# Reading a minibinder interface on a BTB domain-containing protein

The binder covers a largely helical surface of a BTB domain-containing protein from Tulosesus angulatus. Leucines, a phenylalanine and a valine form a hydrophobic patch there, with charged side chains around its rim.

Target sequence: MPTRDPDLYCVFQVEDTLFRVPRHRLDQASDVFANKFRPQTAEEGQSDDNPIVIEGCTSSEFESLLKYMLLPMEHLPGPVVTAIATTNISKKEWLDILKLSTAWKMDAVRLQTFAGLGVDPMLSQTS

The starting minibinder has 73 residues and meets this surface with helices 1 and 4.

Starting sequence: SIFEKIANIIPNILQILVPKDDKTAEEIAEAIRGAENPDEILKVLKEFAKDPQYKEIAETLIPVFKDLIEEAQ

Predicted complex (target, then binder):
Amino acid sequence: MPTRDPDLYCVFQVEDTLFRVPRHRLDQASDVFANKFRPQTAEEGQSDDNPIVIEGCTSSEFESLLKYMLLPMEHLPGPVVTAIATTNISKKEWLDILKLSTAWKMDAVRLQTFAGLGVDPMLSQTS
Amino acid sequence: SIFEKIANIIPNILQILVPKDDKTAEEIAEAIRGAENPDEILKVLKEFAKDPQYKEIAETLIPVFKDLIEEAQ
């Protein structure tokens, strides 16, 4: 059994909700997330009875982030897939993503949030 | 200016997230757009954060604003 399976799931608890997440996608986006929520024992996060507890956000906020982060890759990776998926994310869900991407330093995710909200990103303006 | 663009991003997000007829949110957005420096915007957001109805939005926007200002400098 490879110990570095990129699809290996980890169980997180946010409030009263359990999430089974392929955590490497969050870890890739955020060193802050990877360090803050590192398992403290080999068993932590490996079952519903021993989840990694996430504090500082609601289950709805975390669900919104996962909705964006775990979009299906039915086409070539890149802007086309992201554009299709972002049309299905609501304004409230974008706020949740903005909150967590800022808190966990997911800079690329935060930039996409401005586009999803329809706000002119000031630093993307070119001559 | 870059400050003027940042001063518009924050209230535009706020107004997208609140009901259109929320006069308090409109006044807050206008105060942010009229601000002359980053400290004025932070003071407005911190006052906004004291209201439980707006606390989540304001507390989300404070670190966003700080990051945008830092990146612009």
């Amino acid at each position: 059994m490879p110990t570095r399976d990129p699809d290996l799931y980890c169980v997180f608890q946010v409030e009263d909700t359990l999430f089974r997440v392929p955590r490497h996608r969050l870890d890739q986006a955020s060193d802050v997330f990877a360090n803050k929520f590192r398992p403290q024992t080999a068993e932590e996060g490996q079952s519903d009875d021993n989840p990694i507890v996430i504090e500082g956000c609601t289950s709805s906020e975390f669900e919104s982030l996962l909705k964006y982060m775990l979009l299906p890759m039915e086409h070539l990776p890149g802007p086309v897939v992201t554009a299709i998926a972002t049309t299905n994310i609501s304004k409230k869900e974008w706020l949740d993503i903005l909150k967590l991407s800022t808190a966990w330093k997911m800079d690329a995710v935060r930039l996409q949030t401005f586009a999803g909200l329809g706000v002119d990103p000031m630093l993307s303006q070119t001559s | 200016s870059i400050f003027e663009k940042i001063a518009n991003i924050i209230p535009n997000i706020l107004q997208i997230l609140v009901p259109k007829d929320d006069k308090t949110a409109e006044e807050i957005a206008e105060a942010i757009r009229g601000a002359e420096n980053p400290d004025e915007i932070l003071k407005v957001l911190k006052e906004f954060a004291k209201d439980p109805q707006y606390k989540e939005i304001a507390e989300t926007l404070i670190p966003v604003f700080k990051d945008l200002i830092e990146e612009a400098q």

All structures and binding changes here are computational predictions, unconfirmed by measurement. Mutations always refer to the binder, and each variant is compared with its parent, the best design so far.

## I9F, L17P, P63L

This variant is probably inferior by the score. On helix 1, F9 packs against target F114 and V119, which isoleucine only grazed, while on helix 4, L63 gains target K99 and T102. However, P17 loses target K91, and binder I13 and T60 give up contacts. Proline may distort helix 1.

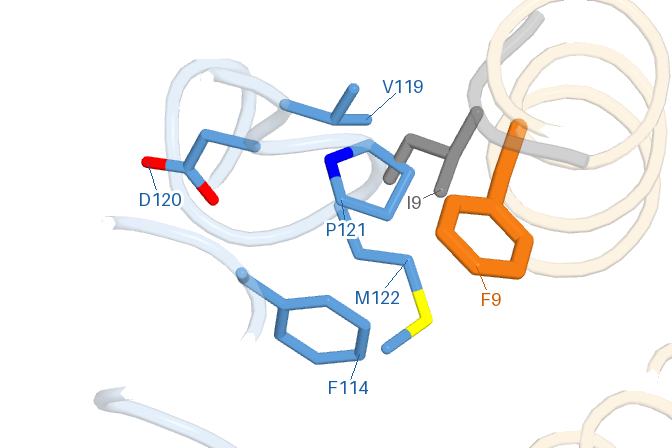
I9F near target F114 and V119, with the old side chain gray, the new one orange and target residues blue. Here and below, any dashes link polar atoms that lie close in one sampled model; the text follows the consensus of the predictions, so the two can differ.

## I9W, N12H, D67M

The predicted loss is large. W9 packs against target F114, V119 and L123, but H12 leaves target V119 and binder I13 leaves target F114. Uncharged M67, on helix 4, cannot keep aspartate's salt bridges to target K105 and R110, a plausible cost.

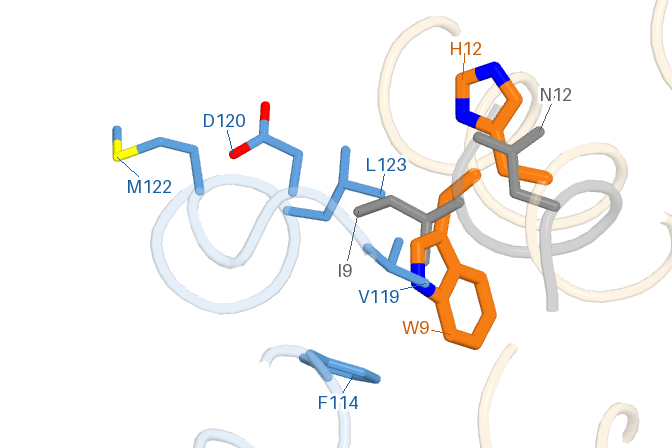
I9W and N12H beside target F114, V119 and L123.

## L17E, T60D, P63H, V64W

These mutations give a far inferior score and no reliable docking. In the parent, L17 and T60 both rest on target L95, and V64 on target L98 and T102. Carboxylates and a bulky indole may fit poorly against this largely nonpolar surface.

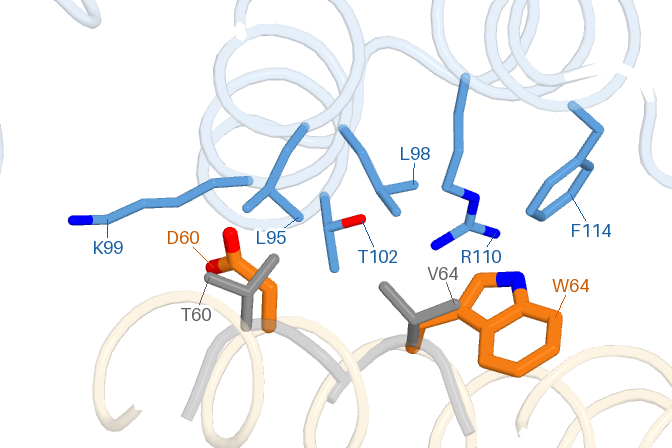
V64W and T60D, laid onto the parent's pose, near target L95, L98 and T102.

## I9A, L17M, L68F

Here the prediction is a large loss, with placement uncertain. Alanine shortens a side chain near target F114, phenylalanine enlarges another from helix 4, and flexible methionine replaces the leucine against target K91 and L95. Retaining hydrophobic character appears insufficient.

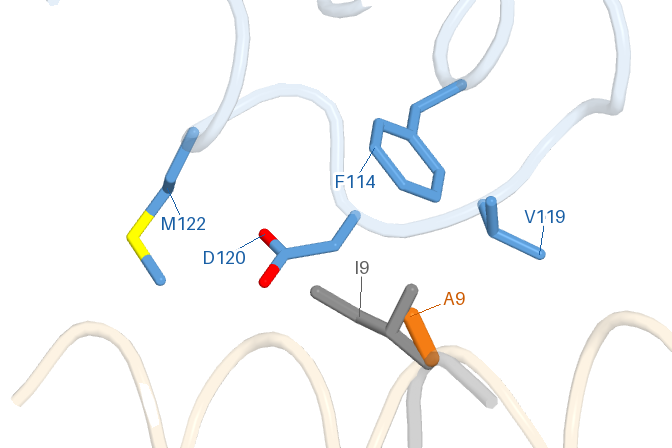
I9A near target F114 and V119.

## I13L, V64L, L68R

The variant is far inferior by the score and has no dependable pose. The parent's I13 packs against target F114, and its V64 against target L98 and T102. Both change shape while R68 brings charge near target F114, so the cause is unresolved.

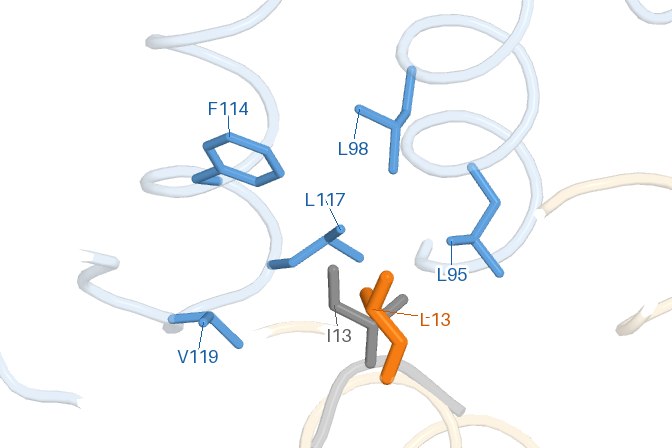
I13L among target L98, F114 and L117.

## N8M, I16N, A29G

This combination is superior by the score and becomes the parent. M8 gives helix 1 a new contact with target L123. I16 only packed against target K91 and L117, whereas N16 hydrogen-bonds to K91 through its own backbone and also bonds to the backbone of L117. Binder L17 now reaches target L117 too. G29, in helix 2, makes no lasting target contact. Packing and polar pairing may both contribute.

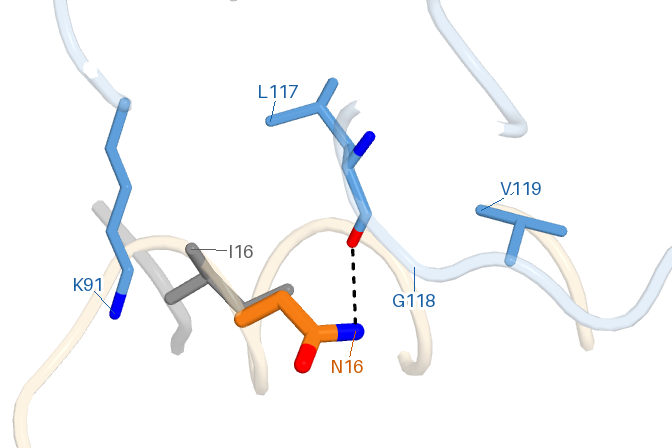
I16N beside target K91 and L117.

## N16Q, L17F, E56Q, E71L

The score is essentially unchanged, so the parent stays. Q16 retains the bond to the target L117 backbone but loses that to K91, and F17 trades target L117 for K92. On helix 4, Q56 and L71 surrender salt bridges to target K92 and R110, yet remove like charges near target E61, D96 and D107. These effects may cancel.

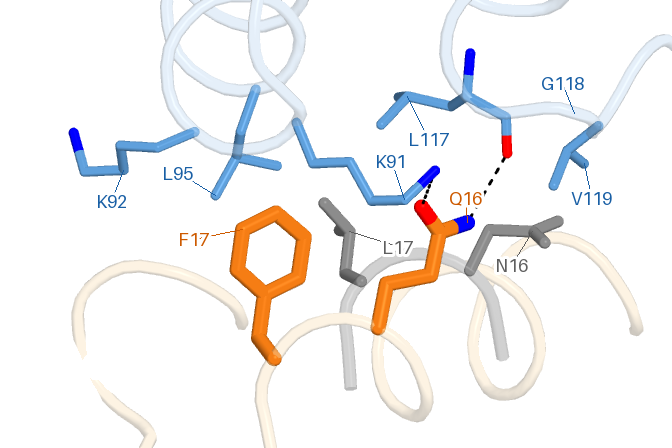
N16Q and L17F near target K91, K92, L95 and L117.

## I13Y, P63S, V64Y

A large predicted loss follows, without a trustworthy pose. I13 and V64 approach target F114 from different helices in the parent, and tyrosines may overcrowd that space. S63 replaces a proline that only brushed target T102.

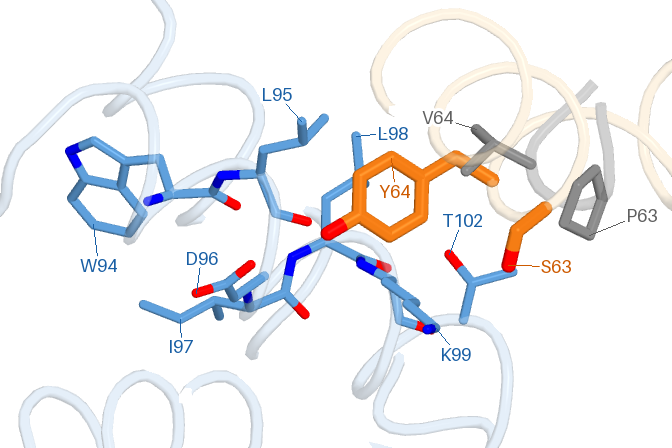
V64Y and P63S, overlaid on the parent's pose, near target L98, K99 and T102.

## E56M, I57Y, L68R

This set is inferior by the score. Y57 packs more fully against target L95, and R68 hydrogen-bonds to the backbone of target S124 and Q125. These additions apparently do not repay the loss of E56's salt bridge to target K92 and L68's packing against target F114.

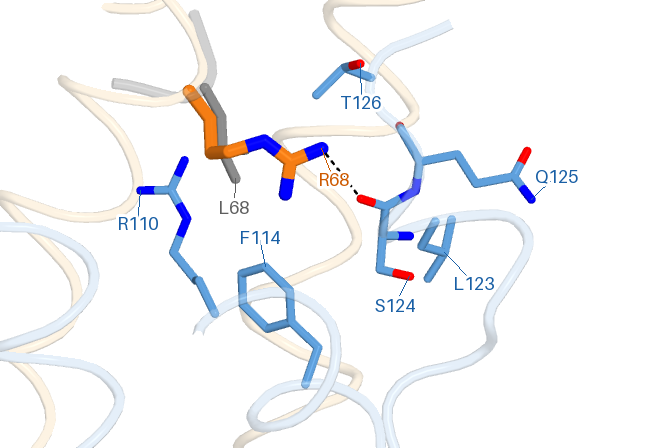
L68R near target F114, S124 and Q125.

## K5L, N12M, T60F

The score is far inferior, and the model finds no convincing complex. K5, on helix 1, only skimmed the target's tail, but N12 lay against target V119 and T60 against target L95, L98 and K99. A phenyl ring may not fit where threonine sat.

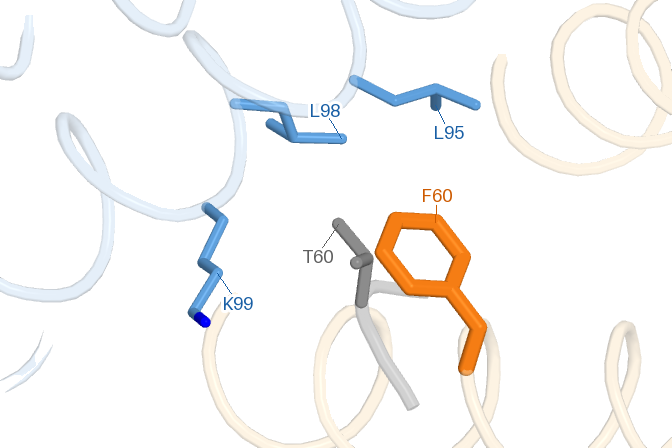
T60F facing target L95, L98 and K99.

## N12L, L17Y, T60D, V64W

Together these bring a large predicted loss and uncertain docking. They replace residues contacting target V119, L95 and L98. T60D and V64W recur with different partners, which strengthens the suspicion that charge or bulk is unwelcome here, without separating the two.

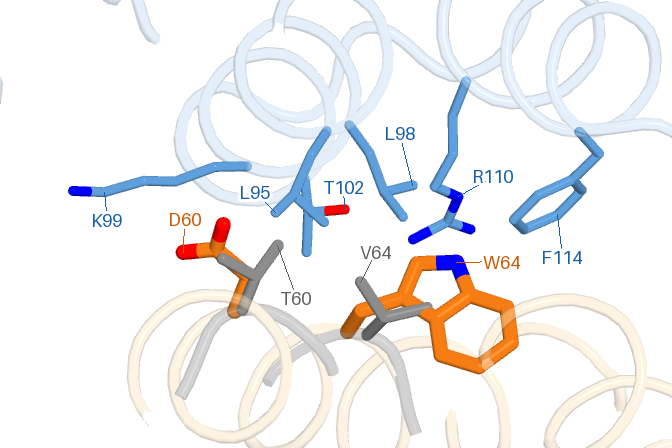
V64W and T60D, placed on the parent's pose, near target L95, L98 and F114.

## N12L, N16D, L61I

The result is far inferior by the score, with no settled pose. Unlike asparagine, D16 has no side-chain donor for a backbone carbonyl at target L117 and could repel it. L12 also alters the contact with target V119, while I61 replaces a helix 4 residue that scarcely met target L98.

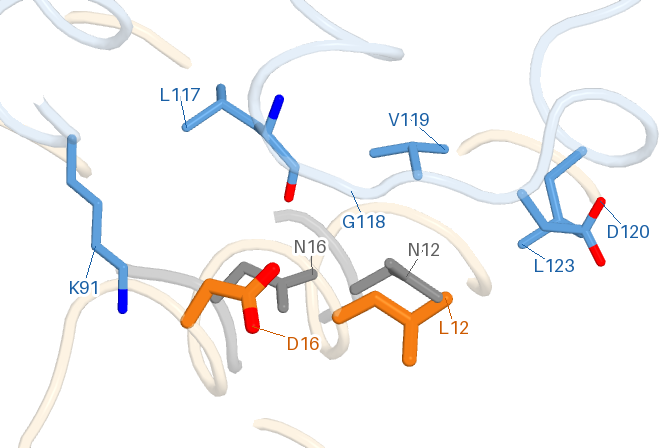
N16D and N12L, superposed on the parent's pose, near target K91, L117 and V119.

## T60A, D67E, E71H

The predicted loss is large. A60 keeps target L95 but loses L98 and K99. E67 still pairs with target K105, yet neither it nor H71 bridges to target R110. Both packing and charge pairing thin out, and keeping a negative charge at position 67 does not preserve its geometry.

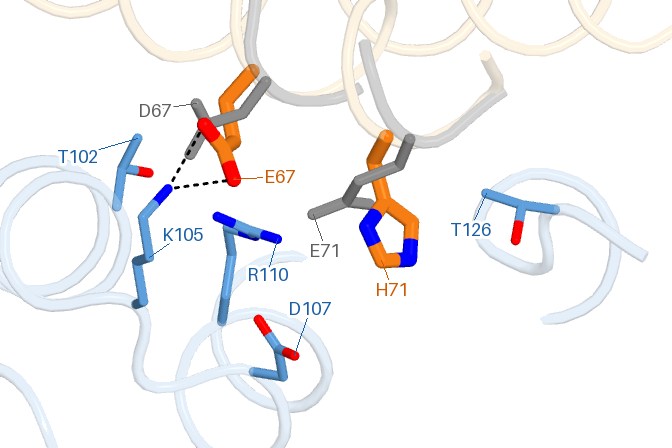
D67E and E71H near target K105, D107 and R110.

## K5R, I9L, I13L

The variant is superior by the score and is carried forward. Where lysine made glancing contact, R5 packs against target L123 and hydrogen-bonds to the target Q125 backbone. L9 turns light contact into packing on target F114, V119, L123 and S124, and L13 adds target L117, although binder L17 loses target K91. Leucine's shape may suit this patch. I13L also appeared in a large loss, so its companions or its parent matter.

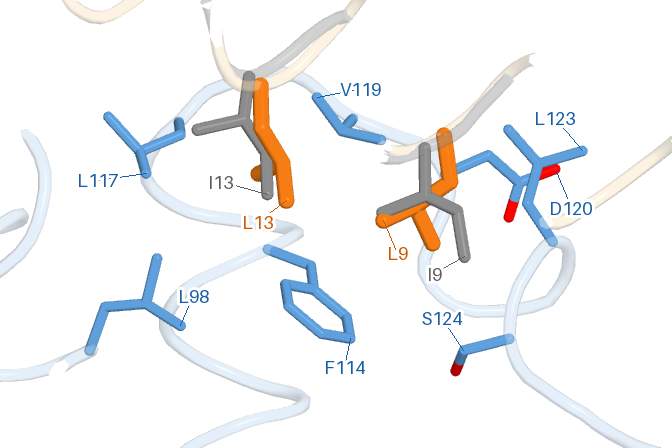
I9L and I13L against target F114, L117, V119 and L123.

## L9Y, N12D, L61A

These changes score as a large loss and leave the placement unclear. Y9 puts a polar-tipped ring where leucine met target F114 and L123, and D12 brings charge against target V119, near D120. A61 may weaken the binder's own core.

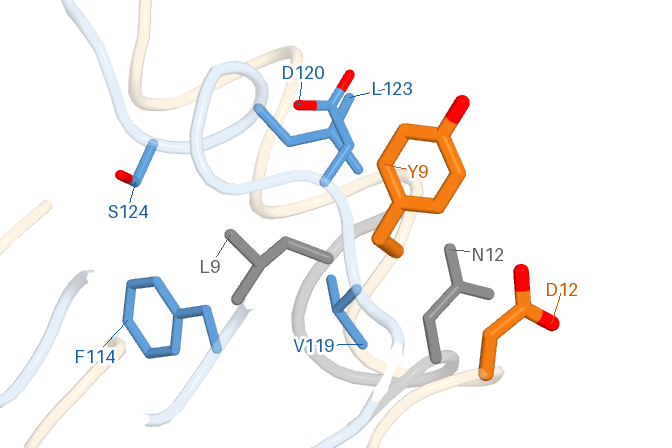
L9Y and N12D, set on the parent's pose, near target F114, V119 and D120.

## I6A, L9R, L13M, E56M

By the score this variant is far inferior, and it lacks a credible pose. R9 would bury charge in the patch around target F114, where M13 also replaces a leucine. A6 trims a side chain near target L123, and M56 removes the partner of target K92.

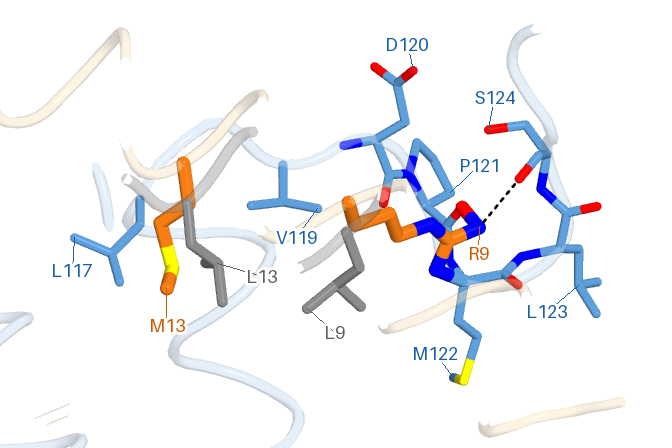
L9R and L13M near target L117, V119 and L123.

## R5E, L61M, D67H

The outcome is a large predicted loss. E5 keeps target L123 but loses the bond to the Q125 backbone. H67 replaces salt bridges to target K105 and R110 with packing and a hydrogen bond to R110, probably a poor exchange. M61 remains marginal, and binder L9 and T60 shed contacts.

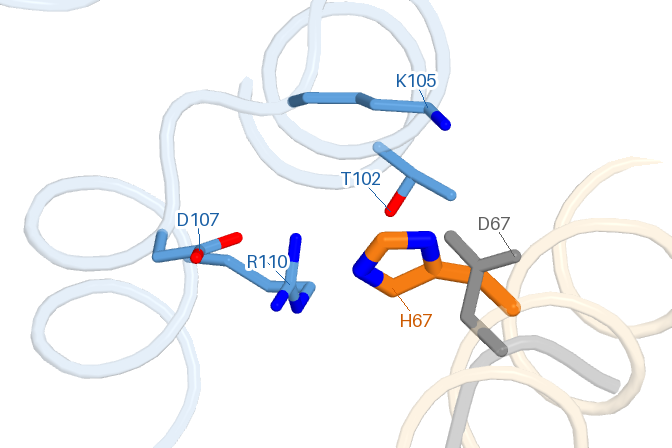
D67H near target T102, K105 and R110.

## N16T, K23E, E36G, P63L

This variant brings a predicted gain and replaces the parent. T16 still packs against target L117, giving up the hydrogen bond there while bonding through its backbone to target K91. L63 covers target K99, T102 and A103, far beyond proline's reach, and may regularize helix 4. Its earlier appearance, in a probable loss, came alongside I9F and L17P. E23 in helix 2 and G36 in a loop make no steady target contact, so contacts cannot explain any effect of theirs.

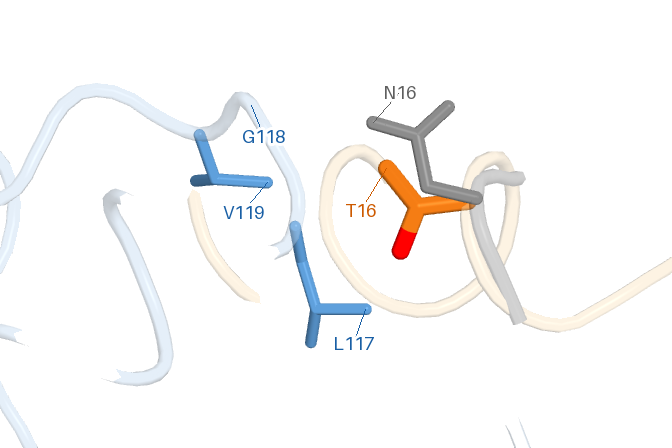
N16T beside target L117, G118 and V119.

## The final design

This last variant is the best overall, far superior to the start by the score and with a confidently modelled interface. It carries K5R, N8M, I9L, I13L, I16T, K23E, A29G, E36G and P63L.

Final sequence: SIFERIAMLIPNLLQTLVPKDDETAEEIGEAIRGAGNPDEILKVLKEFAKDPQYKEIAETLILVFKDLIEEAQ

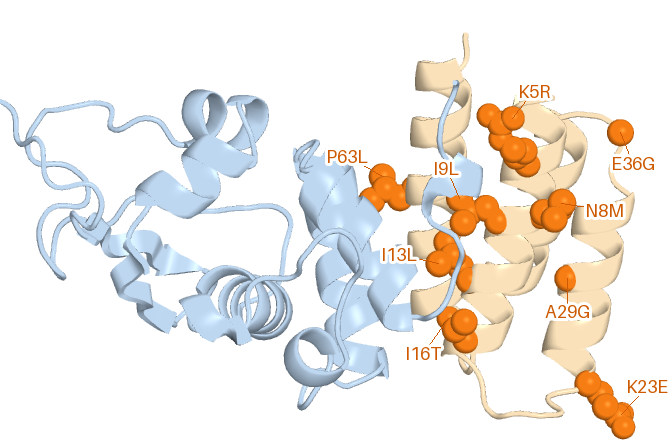
The final complex, with the target pale blue, the binder pale orange and side chains that differ from the start as orange spheres.

## What this target wants

Every variant combines mutations, so these preferences are inferences. On helix 1, the predictions favor leucines at 9 and 13 against the target's F114 patch, arginine at 5 reaching the target Q125 backbone, and N12 retained beside target V119. They favor a neutral polar residue at 16, near target K91 and L117, and leucine at 17 against target L95, where phenylalanine may be tolerated.

On helix 4, they favor compact T60 and V64 over target L98, flanked by leucines at 63 and 68. D67 pairs with target K105 and R110, and every variant replacing it is a large predicted loss. The salt bridges of E56 and E71 appear more negotiable.

The predictions argue against aromatic rings at 9, 13, 60 and 64, charge at 9, 12, 16, 17 and 60, and proline at 17. Overall, they favor modestly sized side chains over the hydrophobic patch and well-placed polar partners at its rim.